# Tuning an antibody against a Piscirickettsia DUF559 protein

The surface this antibody covers brings together a loop near the target's N-terminus, a short helical turn in mid-chain, and the last helix with its acidic tail. The target is a DUF559 domain-containing protein from Piscirickettsia, possibly just one domain of it.

Target sequence: MPSRVSAGERAFKLHCRLEKITLPEQEYRFHKTRKWRFDFAWPDLKIAVEVEGGAYSQGRHTRGKGFEADCEKYNTATESGWRVFRYSTQQVSQYIAIRQLKRVLEKYHVDD

Starting antibody Fv: VH: EVQLVESGGGLVQPGGSLRLSCAASGFDIRYRAMHWVRQAPGKGLEWVAAISVLEDKTYYADSVKGRFTISADTSKNTAYLQMNSLRAEDTAVYYCSRQSIFGALAVWGQGTLVTVSS VL: DIQMTQSPSSLSASVGDRVTITCRASQDIDDSLAWYQQKPGKAPKLLIYSADKLQSGVPSRFSGSRSGTDFTLTISSLQPEDFATYYCQQYDDYPWTFGQGTKVEIK

Here is the predicted structure of the unmutated complex.
Amino acid sequence: MPSRVSAGERAFKLHCRLEKITLPEQEYRFHKTRKWRFDFAWPDLKIAVEVEGGAYSQGRHTRGKGFEADCEKYNTATESGWRVFRYSTQQVSQYIAIRQLKRVLEKYHVDD
Amino acid sequence: EVQLVESGGGLVQPGGSLRLSCAASGFDIRYRAMHWVRQAPGKGLEWVAAISVLEDKTYYADSVKGRFTISADTSKNTAYLQMNSLRAEDTAVYYCSRQSIFGALAVWGQGTLVTVSS
Amino acid sequence: DIQMTQSPSSLSASVGDRVTITCRASQDIDDSLAWYQQKPGKAPKLLIYSADKLQSGVPSRFSGSRSGTDFTLTISSLQPEDFATYYCQQYDDYPWTFGQGTKVEIK
């Protein structure tokens, strides 16, 4: 299976290492029967991260059903208790994503 | 409830072998690094080994390299420490522990005693 | 390997005293330092992680601080249940290493 990891995804993983945070699972399937995946997840905390590149393209008008499919995915994740954080590649590269996730993890990692 | 329960300790002669088990519940060991830490009677804590299933990596203290093997069976949610060529200085209580998101060891088992004696 | 030099090896103190334990790393370990408390026959208990972050459920009289490679655990007002052995531990690089411990005893 070809591994096509975006620059944003590679940066996020590097930032986890730099901040000494346990690396999350990559390409995590959170649903029993649907093929939905998160780019990154800490499943025992139900925290997930999506890195979205190329969010605006000519295909947006032909992807109205894509928007509705995303709504279904993220609403289902929310219903199941997931906290899903979404960032652009630029936000990841600017350290915005990992700075926020570090605060989130500090808040929720102690729930045992 | 997150719990770790060690087992497999006992009395063994020098040169012998033992396998310790660390049964985990309340979380999946695939997603957190697992560690063994030992404490000889009346002495301080000594880190022994770690495994990250997710990264497929193992690490060992120099004092145990080549003699001890850390492993995990994710289907049983259990980590193991295979101890070969045991020496008197390996006598200790062996704790397993789960690494926190920020790297410290927040969850510990009760420990299992290994005594290596003629 | 990173050496952790902990001092003192023991101390005697009274209830209500301010207690300070220090730990020095042989090289830069960033904030990757934890403090543990251990009572006889029990597993270690995490008190402080990331040099200065208080673990959940730990009383606020415990605090940690960092100055370069020097780390300090402070108990602002020692309580009877605080008589124990304390360990620092670096988790910046493998192999992970502990200090030798500090036994806090009743004066």
């Amino acid at each position: 299976m070809p591994s096509r990891v975006s620059a944003g995804e590679r940066a996020f993983k590097l930032h986890c290492r730099l901040e000494k945070i346990t690396l999350p699972e990559q390409e995590y399937r959170f649903h029993k029967t649907r093929k939905w995946r998160f780019d990154f997840a800490w499943p025992d905390l139900k925290i997930a991260v999506e890195v979205e590149g190329g969010a605006y393209s000519q295909g947006r008008h032909t992807r109205g059903k894509g928007f509705e499919a995303d709504c279904e995915k993220y609403n289902t994740a929310t219903e199941s208790g997931w906290r899903v954080f979404r960032y652009s590649t630029q936000q990841v590269s600017q350290y915005i994503a990992i700075r926020q996730l570090k605060r989130v993890l500090e808040k929720y990692h102690v729930d045992d | 409830e997150v719990q770790l329960v060690e087992s497999g300790g006992g009395l063994v002669q020098p040169g012998g072998s033992l396998r310790l088990s660390c049964a985990a519940s309340g979380f999946d060991i695939r997603y957190r690094a697992m560690h063994w830490v030992r404490q000889a009677p009346g002495k301080g804590l000594e880190w022994v080994a770690a495994i990250s299933v997710l990264e497929d990596k193992t690490y060992y203290a120099d004092s145990v390299k080549g003699r001890f093997t850390i492993s995990a069976d994710t289907s049983k949610n259990t980590a193991y420490l295979q101890m070969n060529s045991l020496r008197a200085e390996d006598t200790a209580v062996y704790y397993c522990s789960r690494q926190s998101i920020f790297g410290a060891l927040a969850v510990w088992g009760q420990g299992t005693l290994v005594t290596v004696s003629s | 390997d990173i050496q952790m030099t902990q001092s003192p090896s023991s101390l005697s103190a009274s209830v209500g005293d301010r207690v300070t334990i220090t730990c020095r790393a042989s090289q830069d370990i960033d904030d990757s330092l934890a403090w543990y408390q251990q009572k006889p026959g029990k597993a270690p208990k995490l008190l402080i992680y990331s040099a200065d972050k208080l673990q959940s459920g730990v009383p606020s009289r415990f605090s940690g601080s960092r100055s370069g490679t020097d780390f300090t655990l402070t108990i602002s007002s020692l309580q009877p249940e605080d008589f124990a052995t304390y360990y620092c531990q670096q988790y910046d690089d493998y192999p992970w290493t502990f200090g030798q411990g500090t036994k806090v005893e009743i004066k």

All structures and outcomes here come from modelling, so treat them as plausible but untested predictions. H: and L: mark the antibody's heavy and light chains, each numbered sequentially, and unprefixed residues belong to the target. Each step is compared with the parent sequence, the best design so far.

## Step 1: H:Y31H

Q: What does histidine do in place of this CDR-H1 tyrosine?

A: Predicted affinity increases, and H:Y31H joins the parent sequence. The tyrosine rests against Glu25 and Pro43. Histidine keeps the Pro43 contact and hydrogen-bonds to Glu25 and Asp44, so its polar ring plausibly suits this acidic rim.

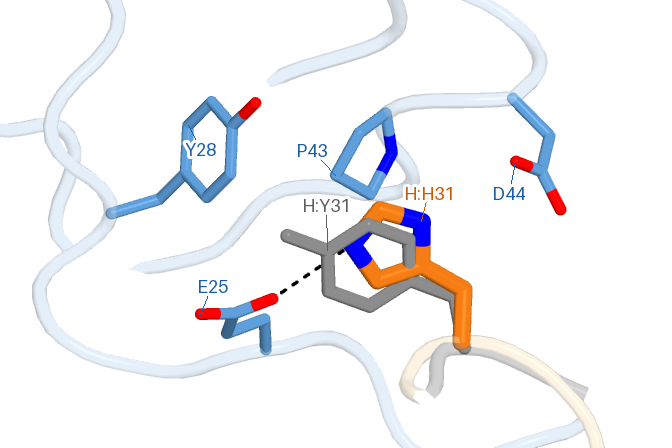
H:Y31H beside Glu25, Pro43 and Asp44, with the old side chain gray, the new one orange and target residues blue. Throughout, dashed lines are the polar contacts of just the one model drawn; the text counts only contacts that most of the models share.

## Step 2: L:S32T

Q: Does an extra methyl group in CDR-L1 matter?

A: The ranking hardly moves, so serine stays. Its hydrogen bond to Lys20 fades to a glancing contact with threonine, suggesting that the bond contributes little.

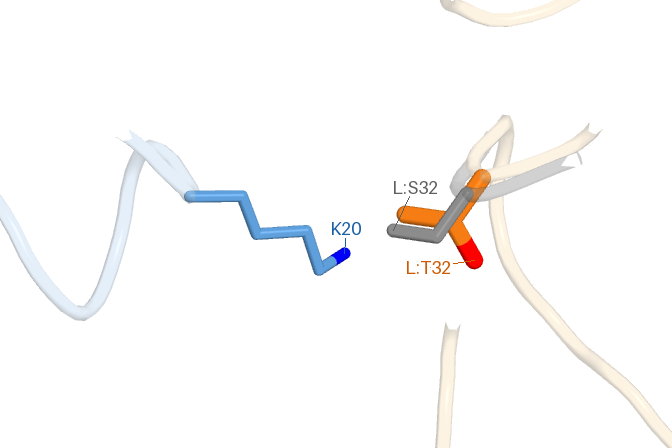
L:S32T next to Lys20.

## Step 3: L:K53Y

Q: How does tyrosine compare with lysine in CDR-L2?

A: The calculation disfavors it. Lysine only grazes Glu106, whereas tyrosine packs against it. The lost positive charge near that carboxylate may be worth more than the added contact.

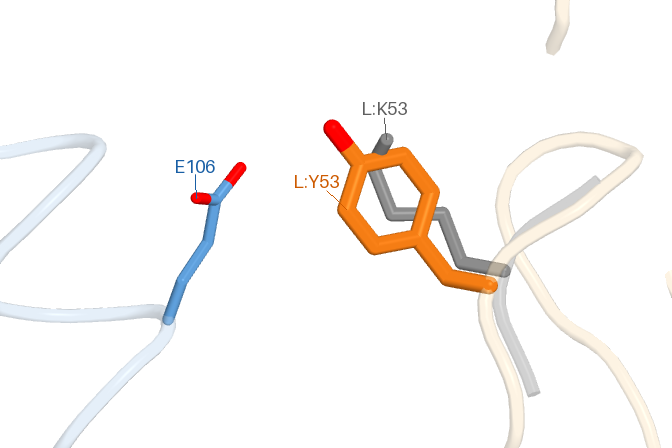
L:K53Y next to Glu106.

## Step 4: H:I101K

Q: What happens with lysine in the middle of CDR-H3?

A: The design ranks far worse, and the model cannot place it reliably. H:Ile101 nestles among Trp42, Leu45, Leu105 and His109 while forming backbone hydrogen bonds with Thr22. Burying a charge in that largely hydrophobic pocket is probably too costly.

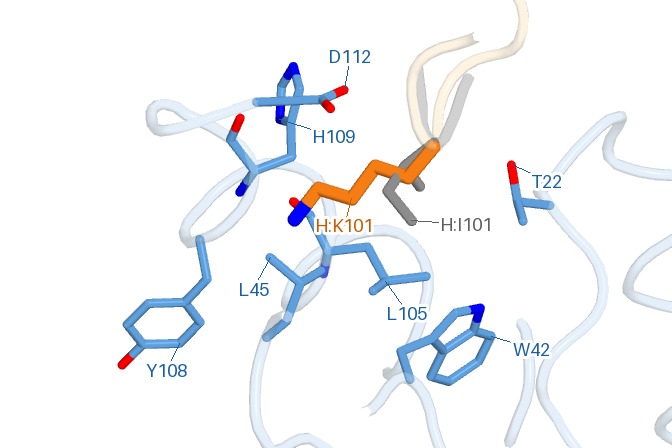
H:I101K overlaid on the parent's pose, among Thr22, Trp42, Leu45, Leu105 and His109.

## Step 5: H:F27P

Q: And proline early in CDR-H1?

A: Predicted affinity is about level, and the parent stands. Proline sits closer against Asp44 than phenylalanine does, and H:Ile101 gains packing on Thr22. However, the H:Arg98–Asp112 salt bridge and L:Tyr49–His109 hydrogen bond disappear, perhaps cancelling those gains.

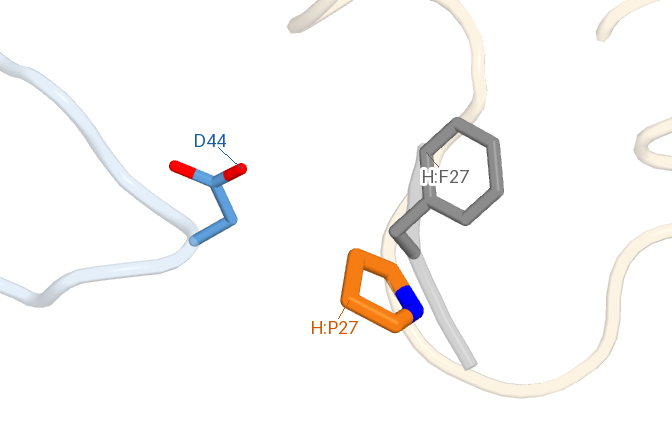
H:F27P next to Asp44.

## Step 6: H:S100Y

Q: What does an aromatic ring do at this CDR-H3 position?

A: It ranks worse. Tyrosine preserves the backbone hydrogen bond with Thr22, leans on His109 and Asp112, and hydrogen-bonds to His109. L:Tyr49 loses its own bond to that histidine, so the newcomer may be displacing an existing partner.

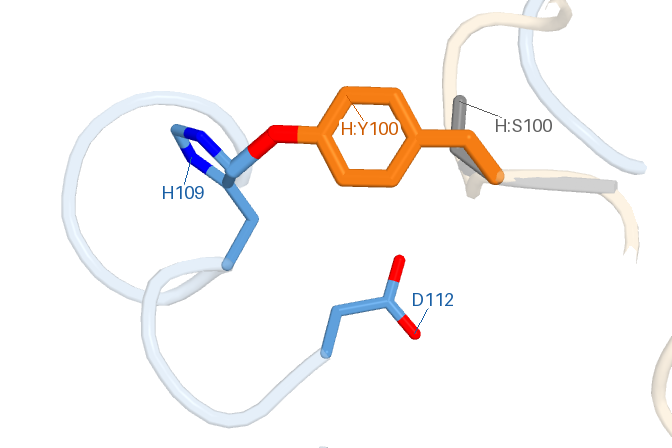
H:S100Y beside His109 and Asp112.

## Step 7: H:S100N + L:S32G

Q: How does asparagine there fare alongside glycine in CDR-L1?

A: The calculation favors the pair, and both are carried forward. The contacts offer little explanation: hydrogen bonds from H:Ser100 to Thr22 and L:Ser32 to Lys20 are lost, while H:Ile101 gains packing on Thr22. Neither mutation can be credited alone.

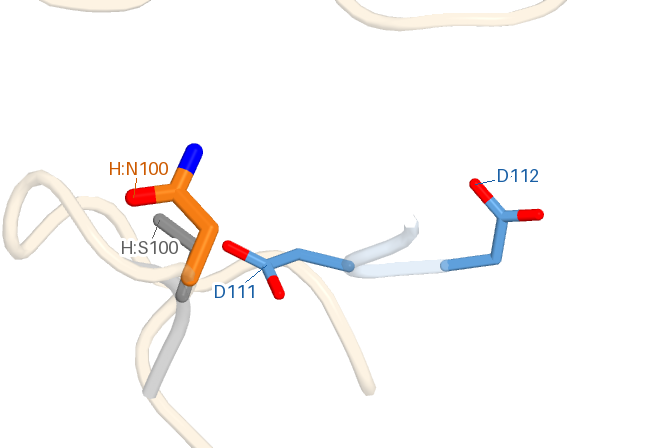
H:S100N, from this pair, near Asp111 and Asp112.

## Step 8: H:N100R + L:D92I

Q: What about arginine in CDR-H3 with isoleucine in CDR-L3?

A: Predicted affinity decreases sharply. Arginine lies against Asp112 without forming a salt bridge. Isoleucine still touches Lys20 but cannot pair with its charge as L:Asp92 does, and H:His31 lets go of Asp44. The lost charge pair is a likely contributor, though either mutation could be responsible.

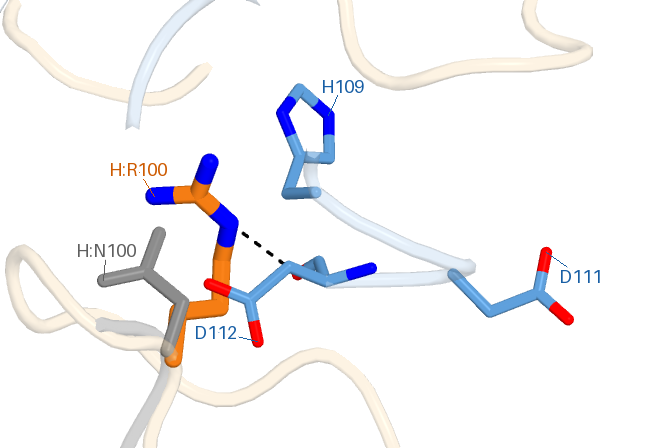
H:N100R, from this pair, near His109, Asp111 and Asp112.

## Step 9: H:L54Y + L:Y49L

Q: What if CDR-H2 gains a tyrosine and the light framework loses one?

A: This combination ranks worse. H:Tyr54 adds packing on Pro24 and a hydrogen bond to the Leu23 backbone, but L:Leu49 gives up the tyrosine's contact with His109. The H:Glu55–Arg17 salt bridge and H:His31–Asp44 hydrogen bond also go, and the losses apparently outweigh the gains.

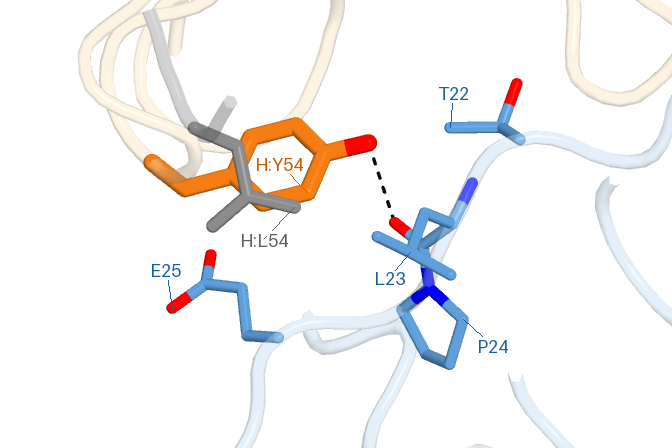
H:L54Y, from this pair, along Thr22, Leu23, Pro24 and Glu25.

## Step 10: L:D31Y

Q: How does tyrosine compare with this CDR-L1 aspartate?

A: It is disfavored by the calculation. Aspartate just brushes Lys20 and Lys102, and tyrosine finds no lasting contact. A negative charge may help near these lysines even without close pairing.

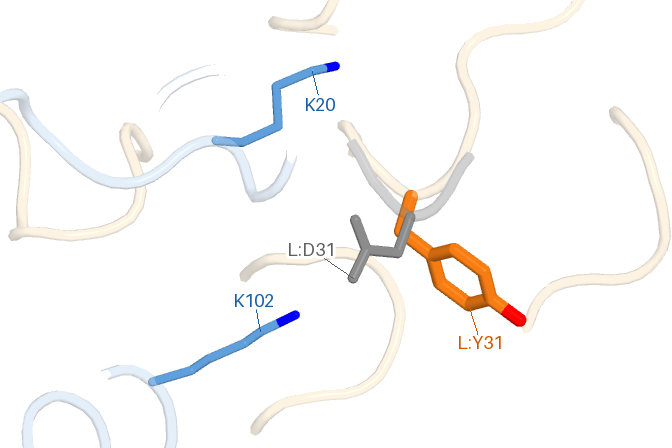
L:D31Y near Lys20 and Lys102.

## Step 11: H:R98Q

Q: What follows from a neutral residue at the base of CDR-H3?

A: Predicted affinity decreases steeply, and no dependable binding pose emerges. In the current parent, H:Arg98 only skims Asp111 and Asp112. Its charge may nevertheless attract the acidic tail, or its side chain may support the loop's shape.

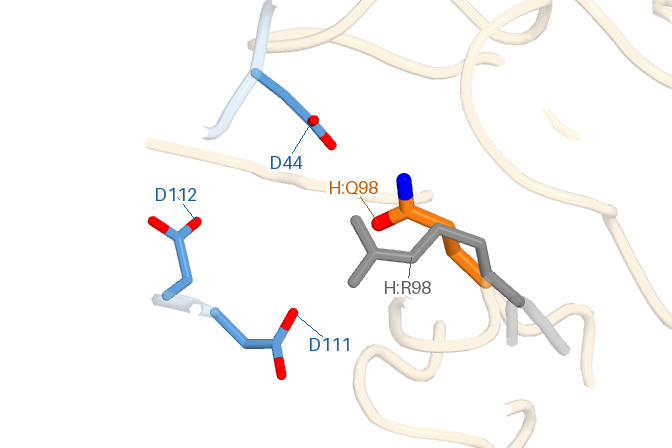
H:R98Q near Asp44, Asp111 and Asp112.

## Step 12: H:H31W

Q: What does a larger ring do in CDR-H1?

A: The two rank about equally, and histidine remains. Tryptophan trades the hydrogen bonds to Glu25 and Asp44 for broader packing across Glu25, Tyr28, Pro43 and Asp44. Extra surface seems able to substitute for polar bonds here.

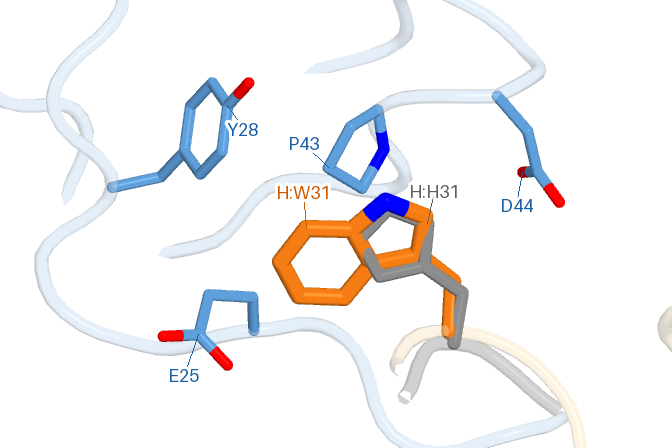
H:H31W among Glu25, Tyr28, Pro43 and Asp44.

## Step 13: H:G103L

Q: What happens when the CDR-H3 glycine becomes leucine?

A: The design ranks better and becomes the parent sequence. Glycine scarcely reaches Lys20, but leucine packs against both Lys20 and Thr22, probably filling unused space. The backbone hydrogen bond between H:Asn100 and Thr22 also forms.

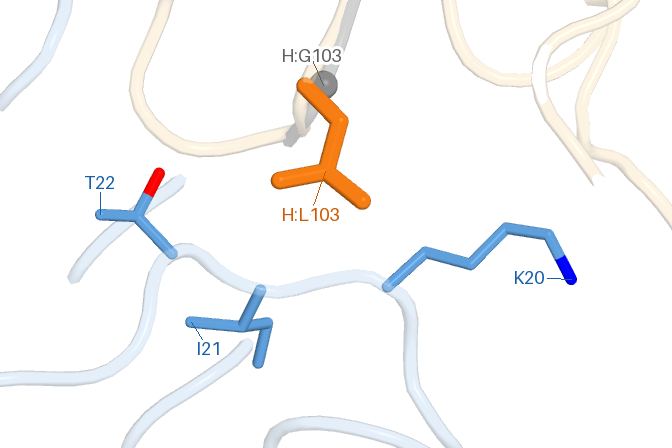
H:G103L beside Lys20, Ile21 and Thr22.

## Step 14: H:L54I + H:I101Y

Q: How does isoleucine in CDR-H2 combine with tyrosine in CDR-H3?

A: Predicted affinity is essentially unchanged, so neither is kept. H:Ile54 holds Leu23 but loses Glu25. H:Tyr101 retains the backbone bonds and most pocket contacts, exchanging packing on Leu105 for Asp112. At least in this pairing, the pocket appears to accept an aromatic ring.

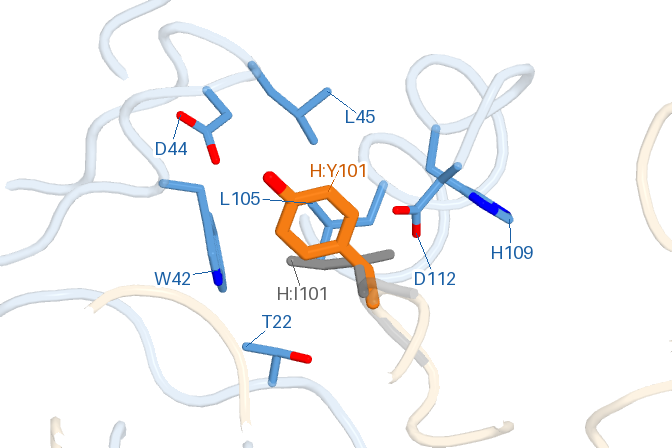
H:I101Y, from this pair, among Thr22, Trp42, Leu45, Leu105, His109 and Asp112.

## Step 15: H:N100E

Q: What does glutamate do in place of the CDR-H3 asparagine?

A: The calculation strongly disfavors it. The backbone bond with Thr22 survives, but the new carboxylate sits close to Asp111. H:Arg98 switches from Asp112 to Asp111, and H:Arg32 also loses its salt bridge to Asp112. Repulsion probably unsettles the tail.

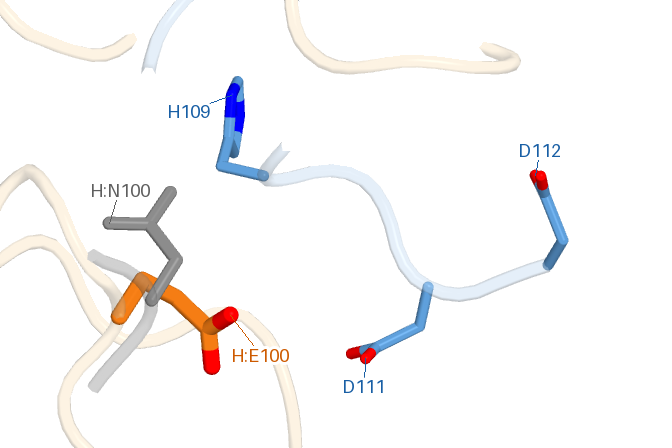
H:N100E near His109, Asp111 and Asp112.

## Step 16: H:N100S + L:Q55F

Q: What about restoring serine while adding phenylalanine to CDR-L2?

A: Predicted affinity decreases. Serine keeps the Thr22 bond but lacks asparagine's packing on Asp112. Phenylalanine now presses on that aspartate, which glutamine only grazes. A nonpolar ring may be a poor neighbor for the acid, but the two effects cannot be separated.

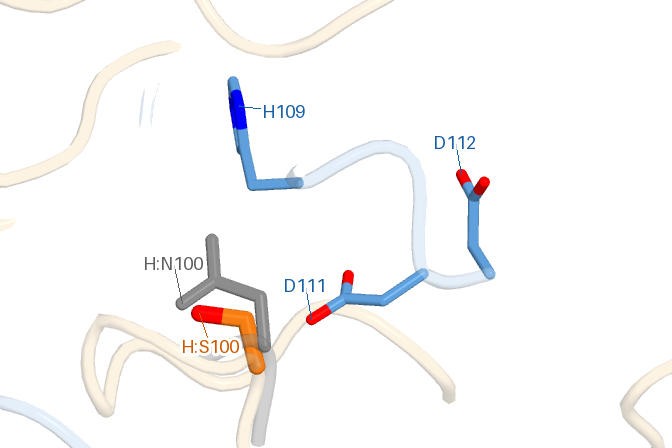
H:N100S, from this pair, near His109, Asp111 and Asp112.

## Step 17: H:R32I + H:E55Y

Q: What if charged residues in CDR-H1 and CDR-H2 both turn neutral?

A: The result ranks much worse. H:Arg32 forms salt bridges with Asp44 and Asp112, and H:Glu55 with Arg17. All of these vanish, and a new hydrogen bond from H:Tyr55 to the Pro24 backbone seems poor compensation. Each mutation's share is unknown.

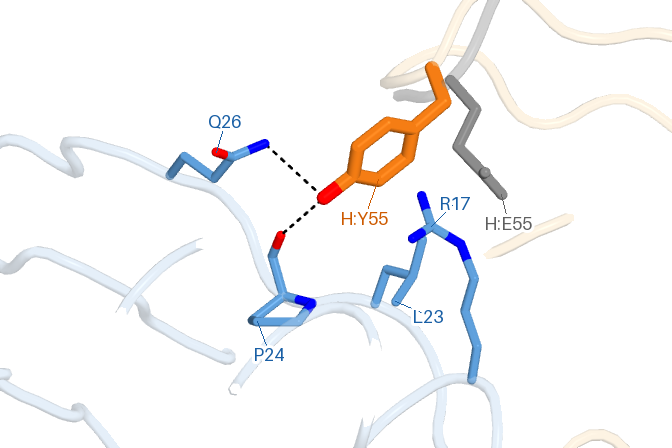
H:E55Y, from this pair, near Arg17, Leu23 and Pro24.

## Step 18: L:I29Q

Q: How does glutamine fare in place of the CDR-L1 isoleucine?

A: The calculation shows no real preference, and isoleucine stays. Its faint contact with Lys20 disappears, while L:Asp31 gains a salt bridge to that lysine. The position looks peripheral.

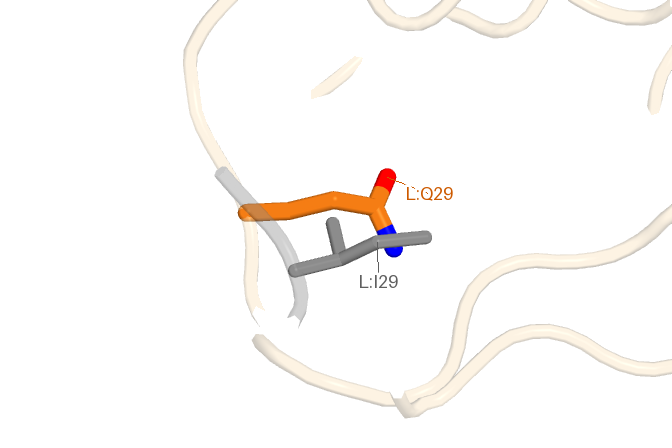
L:I29Q, with no target residue close enough to draw.

## The final design

The best design, from step 13, carries H:Y31H + H:S100N + H:G103L + L:S32G. It ranks far better than the start, and its interface is modelled with confidence.

Final Fv: VH: EVQLVESGGGLVQPGGSLRLSCAASGFDIRHRAMHWVRQAPGKGLEWVAAISVLEDKTYYADSVKGRFTISADTSKNTAYLQMNSLRAEDTAVYYCSRQNIFLALAVWGQGTLVTVSS VL: DIQMTQSPSSLSASVGDRVTITCRASQDIDDGLAWYQQKPGKAPKLLIYSADKLQSGVPSRFSGSRSGTDFTLTISSLQPEDFATYYCQQYDDYPWTFGQGTKVEIK

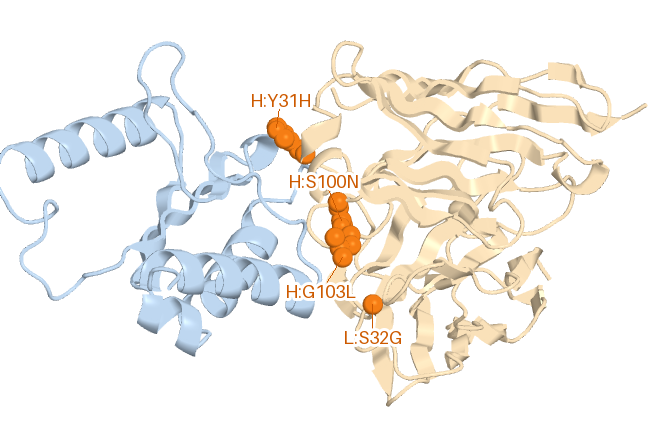
The final complex, with the target pale blue, the antibody pale orange and the mutated side chains as orange spheres.

## What this target wants

The predictions favor a hydrophobic CDR-H3 tip. H:Ile101 fills the pocket of Trp42, Leu45, Leu105 and His109, H:Phe102 covers Ile21 and the last helix, and H:Leu103 lies over Lys20 and Thr22. Backbone hydrogen bonds tie this loop to Thr22.

Around that core, they favor complementary charges: H:Arg32 and H:Arg98 toward Asp44 and the acidic tail, H:Glu55 toward Arg17, and L:Asp30, L:Asp31 and L:Asp92 around Lys20. Histidine or tryptophan suits H:31, and a modest, neutral residue such as asparagine suits H:100. The best design also keeps H:Leu54 on Leu23 and L:Tyr49 on His109.

The calculation argues against lysine in the pocket, glutamate or tyrosine at H:100, and removing H:Arg98. It also disfavors trading L:Lys53 or L:Asp31 for tyrosine, suggesting that even a loosely placed charge can be worth keeping.